# Substitutions in a nanobody designed against a TnpB-related protein

The nanobody covered a surface where β-strands, an adjoining loop and one face of a helix meet, with charged side chains bordering a partly hydrophobic patch. This surface belongs to an IS200/IS605 family accessory protein, related to TnpB, from Bacillaceae. All structures and effects described here were computed, and none was confirmed by experiment.

Target sequence: MDIPEEENINHSKSDGVVGVDLNVDHIAWSNMNVKGQLIKSGVFEFELEGKSSGQATKIIEAEAIRLVDLAVKLNKPIVIEKLNTTKSKVSHAYGNKKANKKMSMFAYLKLISAIKNRANKMGVAVCEVNPAYTS

Starting nanobody: QVQLQESGGGLVQAGGSLRLSCTYSGQIFRIYTMGWFRQAPGKERETVATIILSRGSPQYADAVKGRFTISRDNAKDTVYLEMNSLKPEDTAVYYCASDEFGGIGRDWDNWGQGTQVTVSS

Numbering is sequential along each chain and follows no antibody scheme. At the start, the binder's CDR3 lay along the target strand at Lys40 and Ser41, and placed Phe101 between target Phe44 and the helix bearing Arg66, Asp69, Leu70 and Lys73. CDR1 and CDR2 met the stretch from target Phe44 to Glu47. Every substitution was made in the binder, and each design was compared with its parent, the best design up to that point.

## 1. Arg106 to Leu

Changing Arg106 to Leu in CDR3 had a strongly negative predicted effect. The arginine had made no consistent contact with the target, yet the variant could not be placed reliably. The contacts did not explain this result, and the starting design remained the parent.

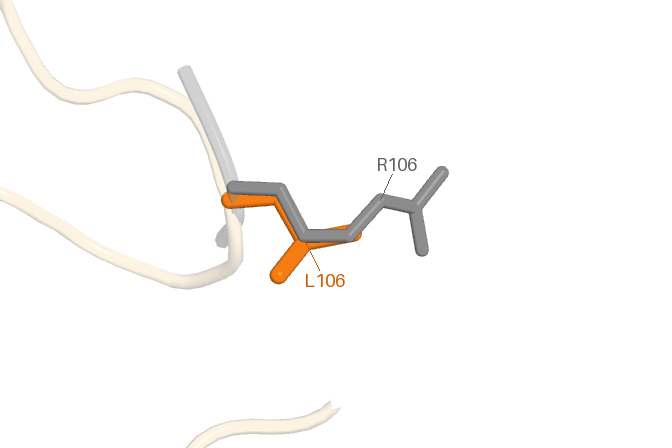
Binder Arg106 to Leu, with the old side chain in gray and the new in orange; target residues, blue in these close-ups, are too distant to appear here. Throughout, dashed lines are the polar contacts of just the one model drawn; the text follows the consensus of the predictions, so the two can differ.

## 2. Asp107 to Gln

For Asp107 to Gln, also in CDR3, the predicted effect was large and negative. Asp107 had formed a hydrogen bond with target Lys40 involving the backbone, whereas the variant had no well-defined binding mode. A short, acidic side chain may suit the neighborhood of this lysine better than a longer, neutral one.

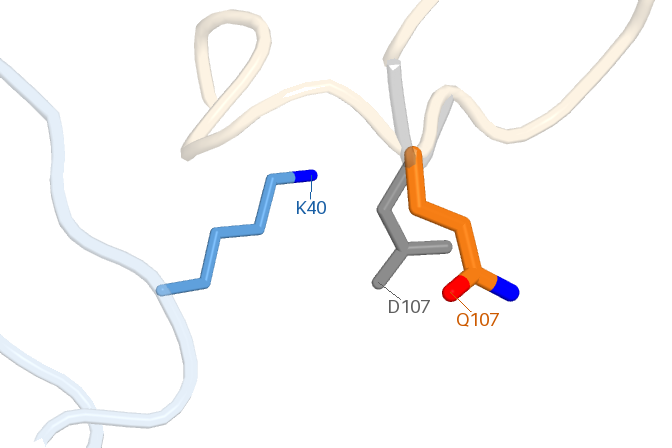
Binder Asp107 to Gln, beside target Lys40.

## 3. Phe29 to Ser and Ser54 to Arg

Phe29 to Ser in CDR1 and Ser54 to Arg in CDR2 together had a negative predicted effect. Neither original residue had engaged the target steadily, nor did the new Ser29. Arg54, however, brought a positive charge close to target Arg66. Repulsion was a plausible cause, although the substitutions were not tested separately.

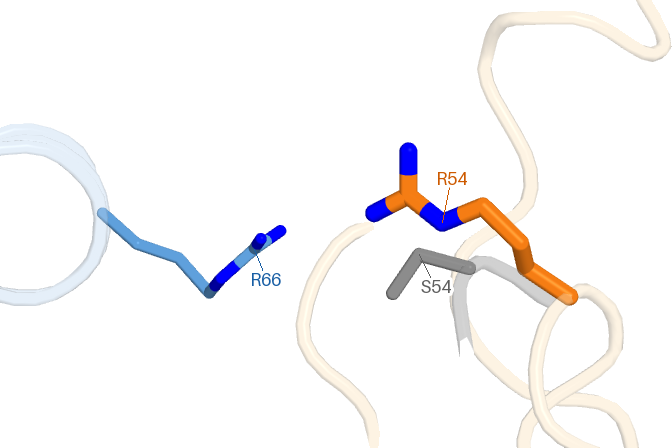
Binder Ser54 to Arg, near target Arg66.

## 4. Ser57 to Asn and Phe101 to Ala

This design combined Ser57 to Asn in CDR2 with Phe101 to Ala in CDR3, and the predicted effect was sharply negative. Ser57 had only grazed target Glu45, while Phe101 had rested against target Phe44, Arg66, Asp69, Leu70 and Lys73. The variant's placement was uncertain. Alanine would leave the ring's space largely empty, but a contribution from Asn57 could not be excluded.

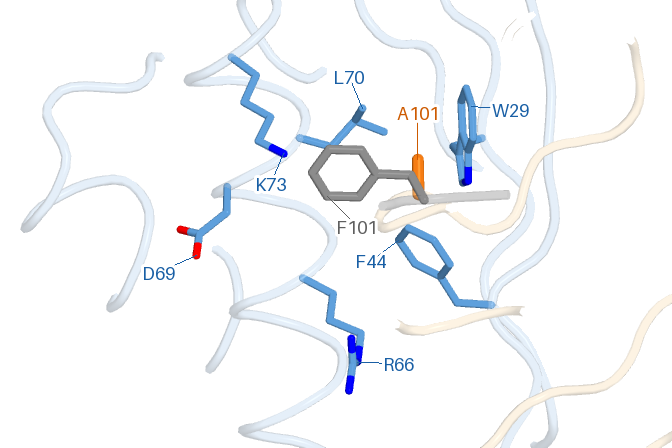
Binder Phe101 to Ala, among target Trp29, Phe44, Arg66, Asp69, Leu70 and Lys73.

## 5. Gly103 to Ala

Changing Gly103 to Ala in CDR3 had a strongly positive predicted effect. Like the glycine, the alanine only brushed target Trp29, Lys40, Ser41 and Gly42, and the contact changes lay elsewhere. Binder Phe101 gained packing and a backbone hydrogen bond with target Trp29, and binder Arg55 gained a hydrogen bond to the backbone of target Glu45. Binder Gly102 lost its hydrogen bond to target Lys40, and binder Asp109 its salt bridge to target Lys73.

Alanine restricts the backbone more than glycine does, so it may have settled the loop into a better-fitting shape. This design became the parent.

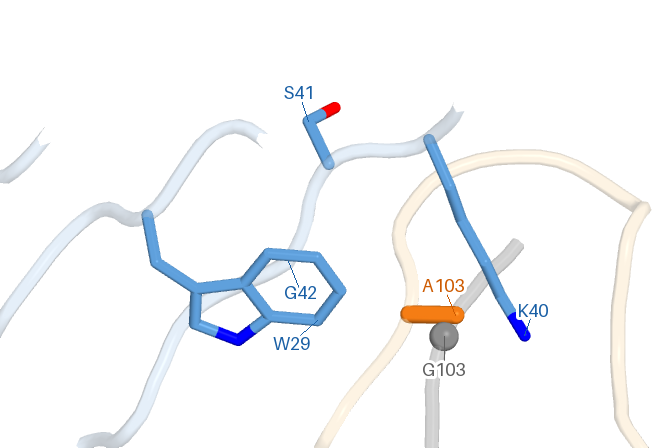
Binder Gly103 to Ala, beside target Trp29, Lys40, Ser41 and Gly42.

## 6. Ile52 to Leu and Ile104 to Asp

A large negative effect was predicted for Ile52 to Leu in CDR2 combined with Ile104 to Asp in CDR3. Ile52 had leaned on target Glu45. Ile104 had covered target Ser41, Gly42 and Val43, with a main-chain hydrogen bond to Ser41. No dependable complex emerged for the variant. Either the altered branching at 52 or the new charge at 104 could have been responsible.

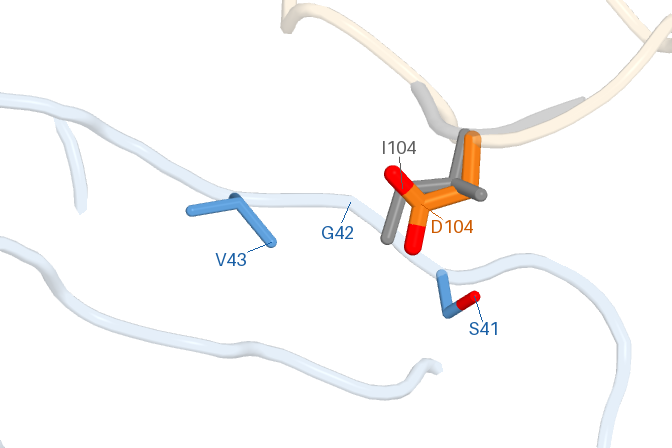
Binder Ile104 to Asp, against target Ser41, Gly42 and Val43.

## 7. Phe29 to Ser and Arg106 to Leu

When Phe29 to Ser in CDR1 was paired with Arg106 to Leu in CDR3, the predicted effect was positive. Neither position held a steady contact with the target before or after, so the contacts offered no explanation. Both substitutions had appeared in unfavorable designs before Ala103 was present, suggesting that their effects depended on the rest of the binder. Neither could be credited alone, and both joined Ala103 in the new parent.

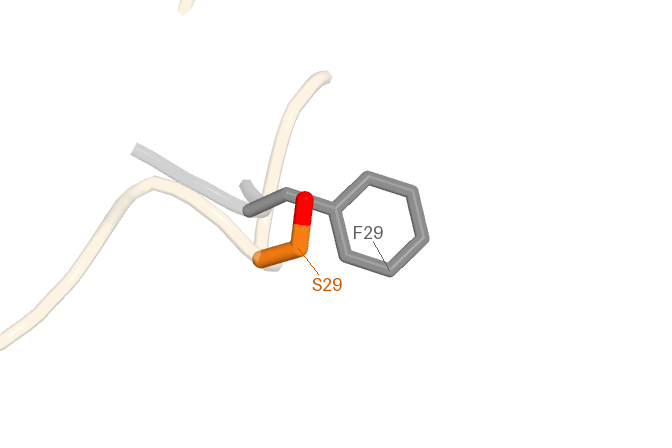
Binder Phe29 to Ser, with no target residue near enough to be drawn.

## 8. Gly102 to Trp

The predicted effect of Gly102 to Trp in CDR3 was strongly negative. In the parent, the glycine's backbone was hydrogen-bonded to that of target Val43, while the variant could not be positioned with confidence. Such a close approach to the strand probably left no room for an indole ring.

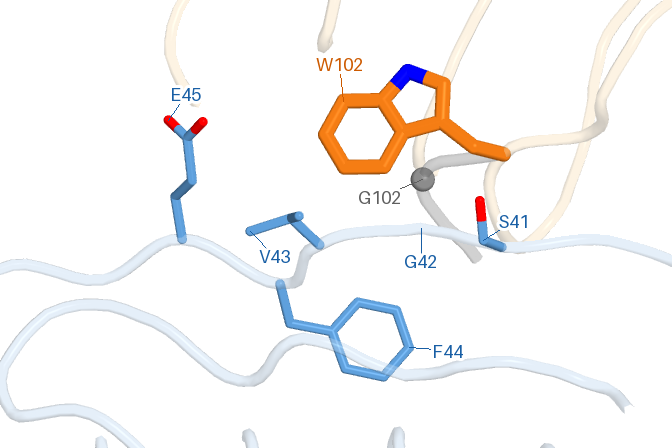
Binder Gly102 to Trp, along the target strand from Ser41 to Glu45.

## 9. Asp99 to Ile

Asp99 to Ile in CDR3 produced a large negative predicted effect. Asp99 had formed a salt bridge with target Lys40 in the starting design, but was only in marginal contact with it in this parent. The variant bound differently in the model, with Ile99 against target Ala62 and Ile65. That hydrophobic contact apparently did not compensate for leaving the original arrangement.

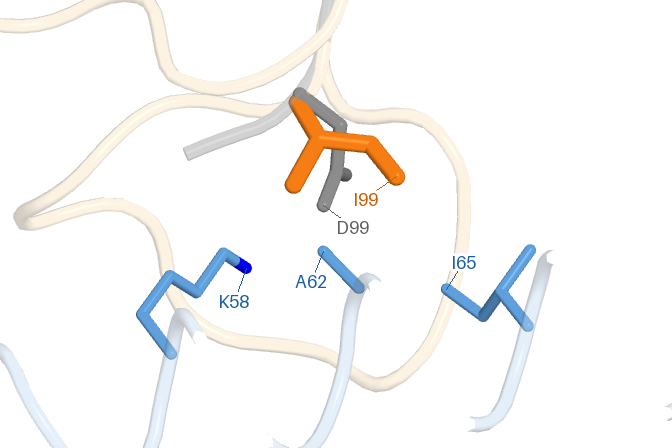
Binder Asp99 to Ile, with target Lys58, Ala62 and Ile65.

## 10. Tyr32 to Pro and Asp99 to Arg

With Tyr32 to Pro in CDR1 and Asp99 to Arg in CDR3, the predicted effect was markedly negative. Tyr32 had lain against target Phe44 and Arg66 and hydrogen-bonded to the backbone of target Glu45. Proline lacks both the aromatic ring and the hydroxyl, while Arg99 would put a like charge near target Lys40. The binding mode was unresolved, and the two effects could not be separated.

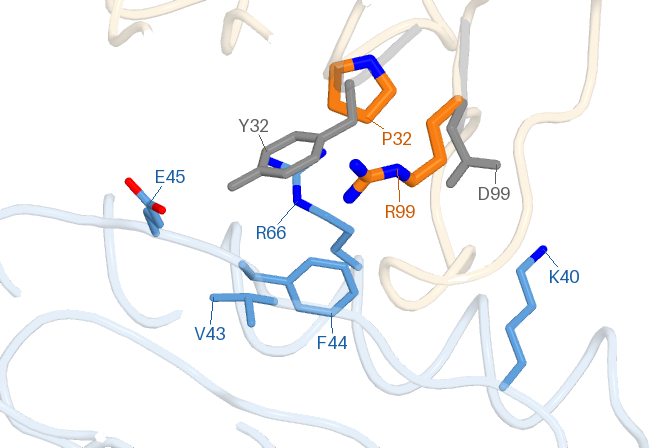
Binder Tyr32 to Pro and Asp99 to Arg, with target Lys40, Val43, Phe44, Glu45 and Arg66.

## 11. Asp99 to Asn

Changing Asp99 to Asn in CDR3 had a strongly negative predicted effect. The light contact with target Lys40 disappeared and the binder shifted. Binder Tyr32, Ser54 and Arg55 gained hydrogen bonds to the backbones of target Val43, Glu45 and Asp25, respectively. However, binder Gln59 lost its hydrogen bond to target Glu45, binder Glu100 its salt bridge to target Lys73, and binder Phe101 its backbone hydrogen bond with target Trp29.

Asparagine is close to aspartate in shape, so the carboxylate itself probably mattered, perhaps by attracting target Lys40 or supporting the loop.

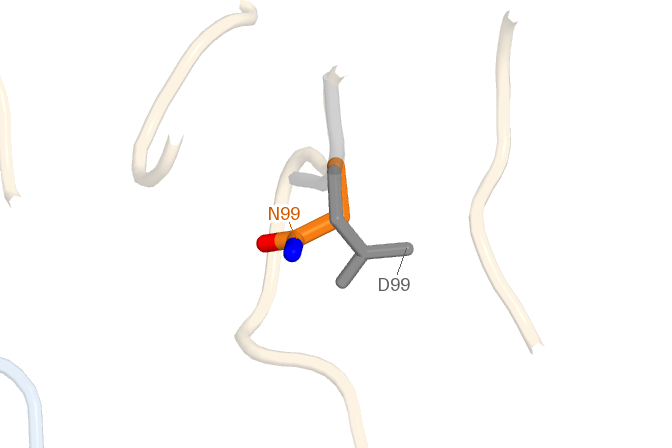
Binder Asp99 to Asn, with no target residue close enough to be shown.

## 12. Phe101 to Ile

For Phe101 to Ile in CDR3, the predicted effect was large and negative. The ring had nestled between target Trp29, Phe44 and the helix, and without it the binder had no reliable placement. Isoleucine is hydrophobic, but its smaller, β-branched side chain probably could not fill the same space.

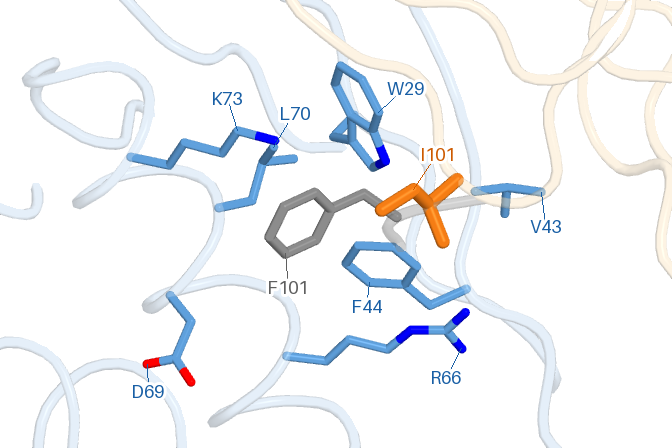
Binder Phe101 to Ile, among target Trp29, Val43, Phe44, Arg66, Asp69, Leu70 and Lys73.

## 13. Ile104 to Asp

On its own, Ile104 to Asp in CDR3 had a sharply negative predicted effect. The parent's contacts with target Ser41, Gly42 and Val43 gave way to an ill-defined complex, so this substitution could suffice to explain design 6. Aspartate can still make main-chain hydrogen bonds, which suggested that the cost came from placing a charge where a nonpolar side chain had covered the strand.

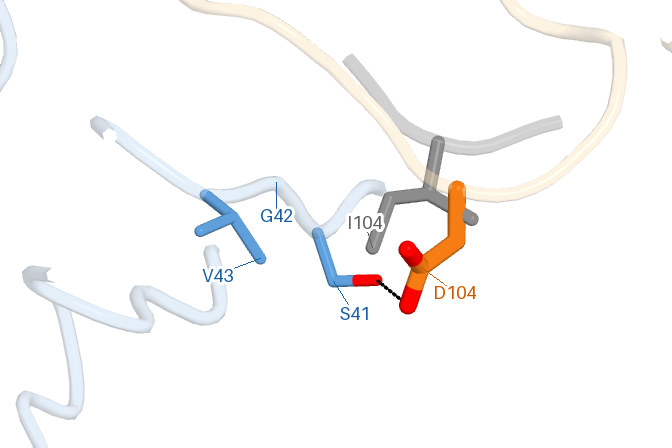
Binder Ile104 to Asp, beside target Ser41, Gly42 and Val43.

## 14. Phe101 to Leu

A strongly negative effect was predicted for Phe101 to Leu in CDR3. The phenylalanine's contacts with target Trp29, Phe44 and the helix were not replaced by any trustworthy arrangement. Together with the alanine and isoleucine variants, this suggested that the site needed a broad, flat aromatic ring and that hydrophobicity alone was insufficient.

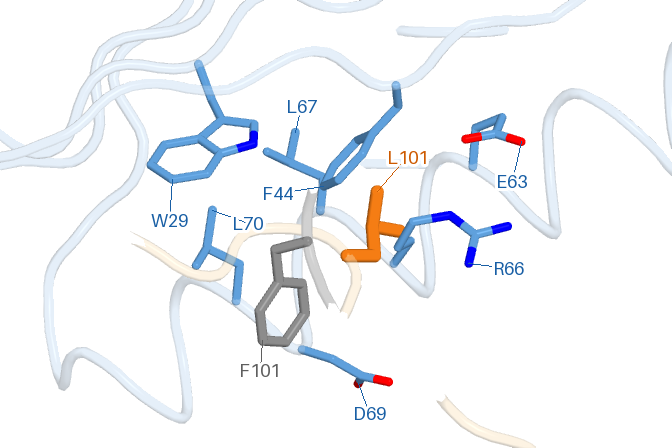
Binder Phe101 to Leu, with target Trp29, Phe44, Glu63, Arg66, Leu67, Asp69 and Leu70.

## 15. Ile52 to Thr and Asp99 to Arg

Ile52 to Thr in CDR2 and Asp99 to Arg in CDR3 jointly had a large negative predicted effect. Threonine offered less nonpolar surface to target Glu45, and arginine reversed the charge near target Lys40. The complex could not be modelled reliably. Every replacement of Asp99 had fared poorly, making it a likely contributor, while the role of Thr52 remained open.

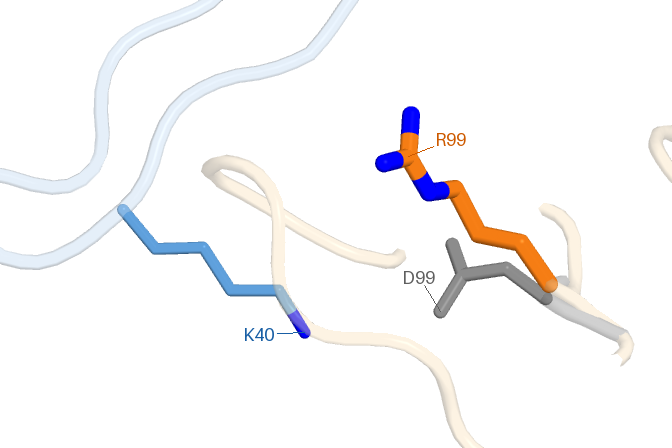
Binder Asp99 to Arg, near target Lys40.

## Final design and preferences of the target

Design 7 was the best overall, carrying Phe29 to Ser, Gly103 to Ala and Arg106 to Leu. Its modelled interface was well defined and ranked far above the starting one.

Final nanobody: QVQLQESGGGLVQAGGSLRLSCTYSGQISRIYTMGWFRQAPGKERETVATIILSRGSPQYADAVKGRFTISRDNAKDTVYLEMNSLKPEDTAVYYCASDEFGAIGLDWDNWGQGTQVTVSS

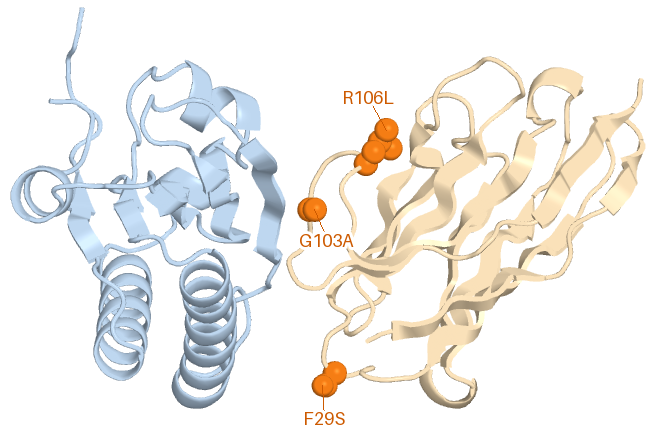
The final complex, with the target in pale blue, the binder in pale orange and the substituted side chains as orange spheres.

The predictions favored a CDR3 that paired with the target's strand and set an aromatic ring, Phe101, between target Trp29, Phe44 and the helix. Along that strand, they favored glycine at binder position 102, alanine at 103 and nonpolar isoleucine at 104, with aspartates at 99 and 107 near target Lys40.

Around this core, binder Glu100 paired with target Lys73, binder Tyr32 lay against target Phe44 and Arg66, and binder Tyr32, Ile52, Arg55 and Gln59 converged on target Glu45. None of these supporting residues was changed alone, so their requirements were less certain.

The predictions argued against aliphatic side chains at binder position 101, bulk at 102, an acidic residue at 104 and loss of the aspartate at 99 or 107. More tentatively, they also disfavored a positive charge next to target Arg66.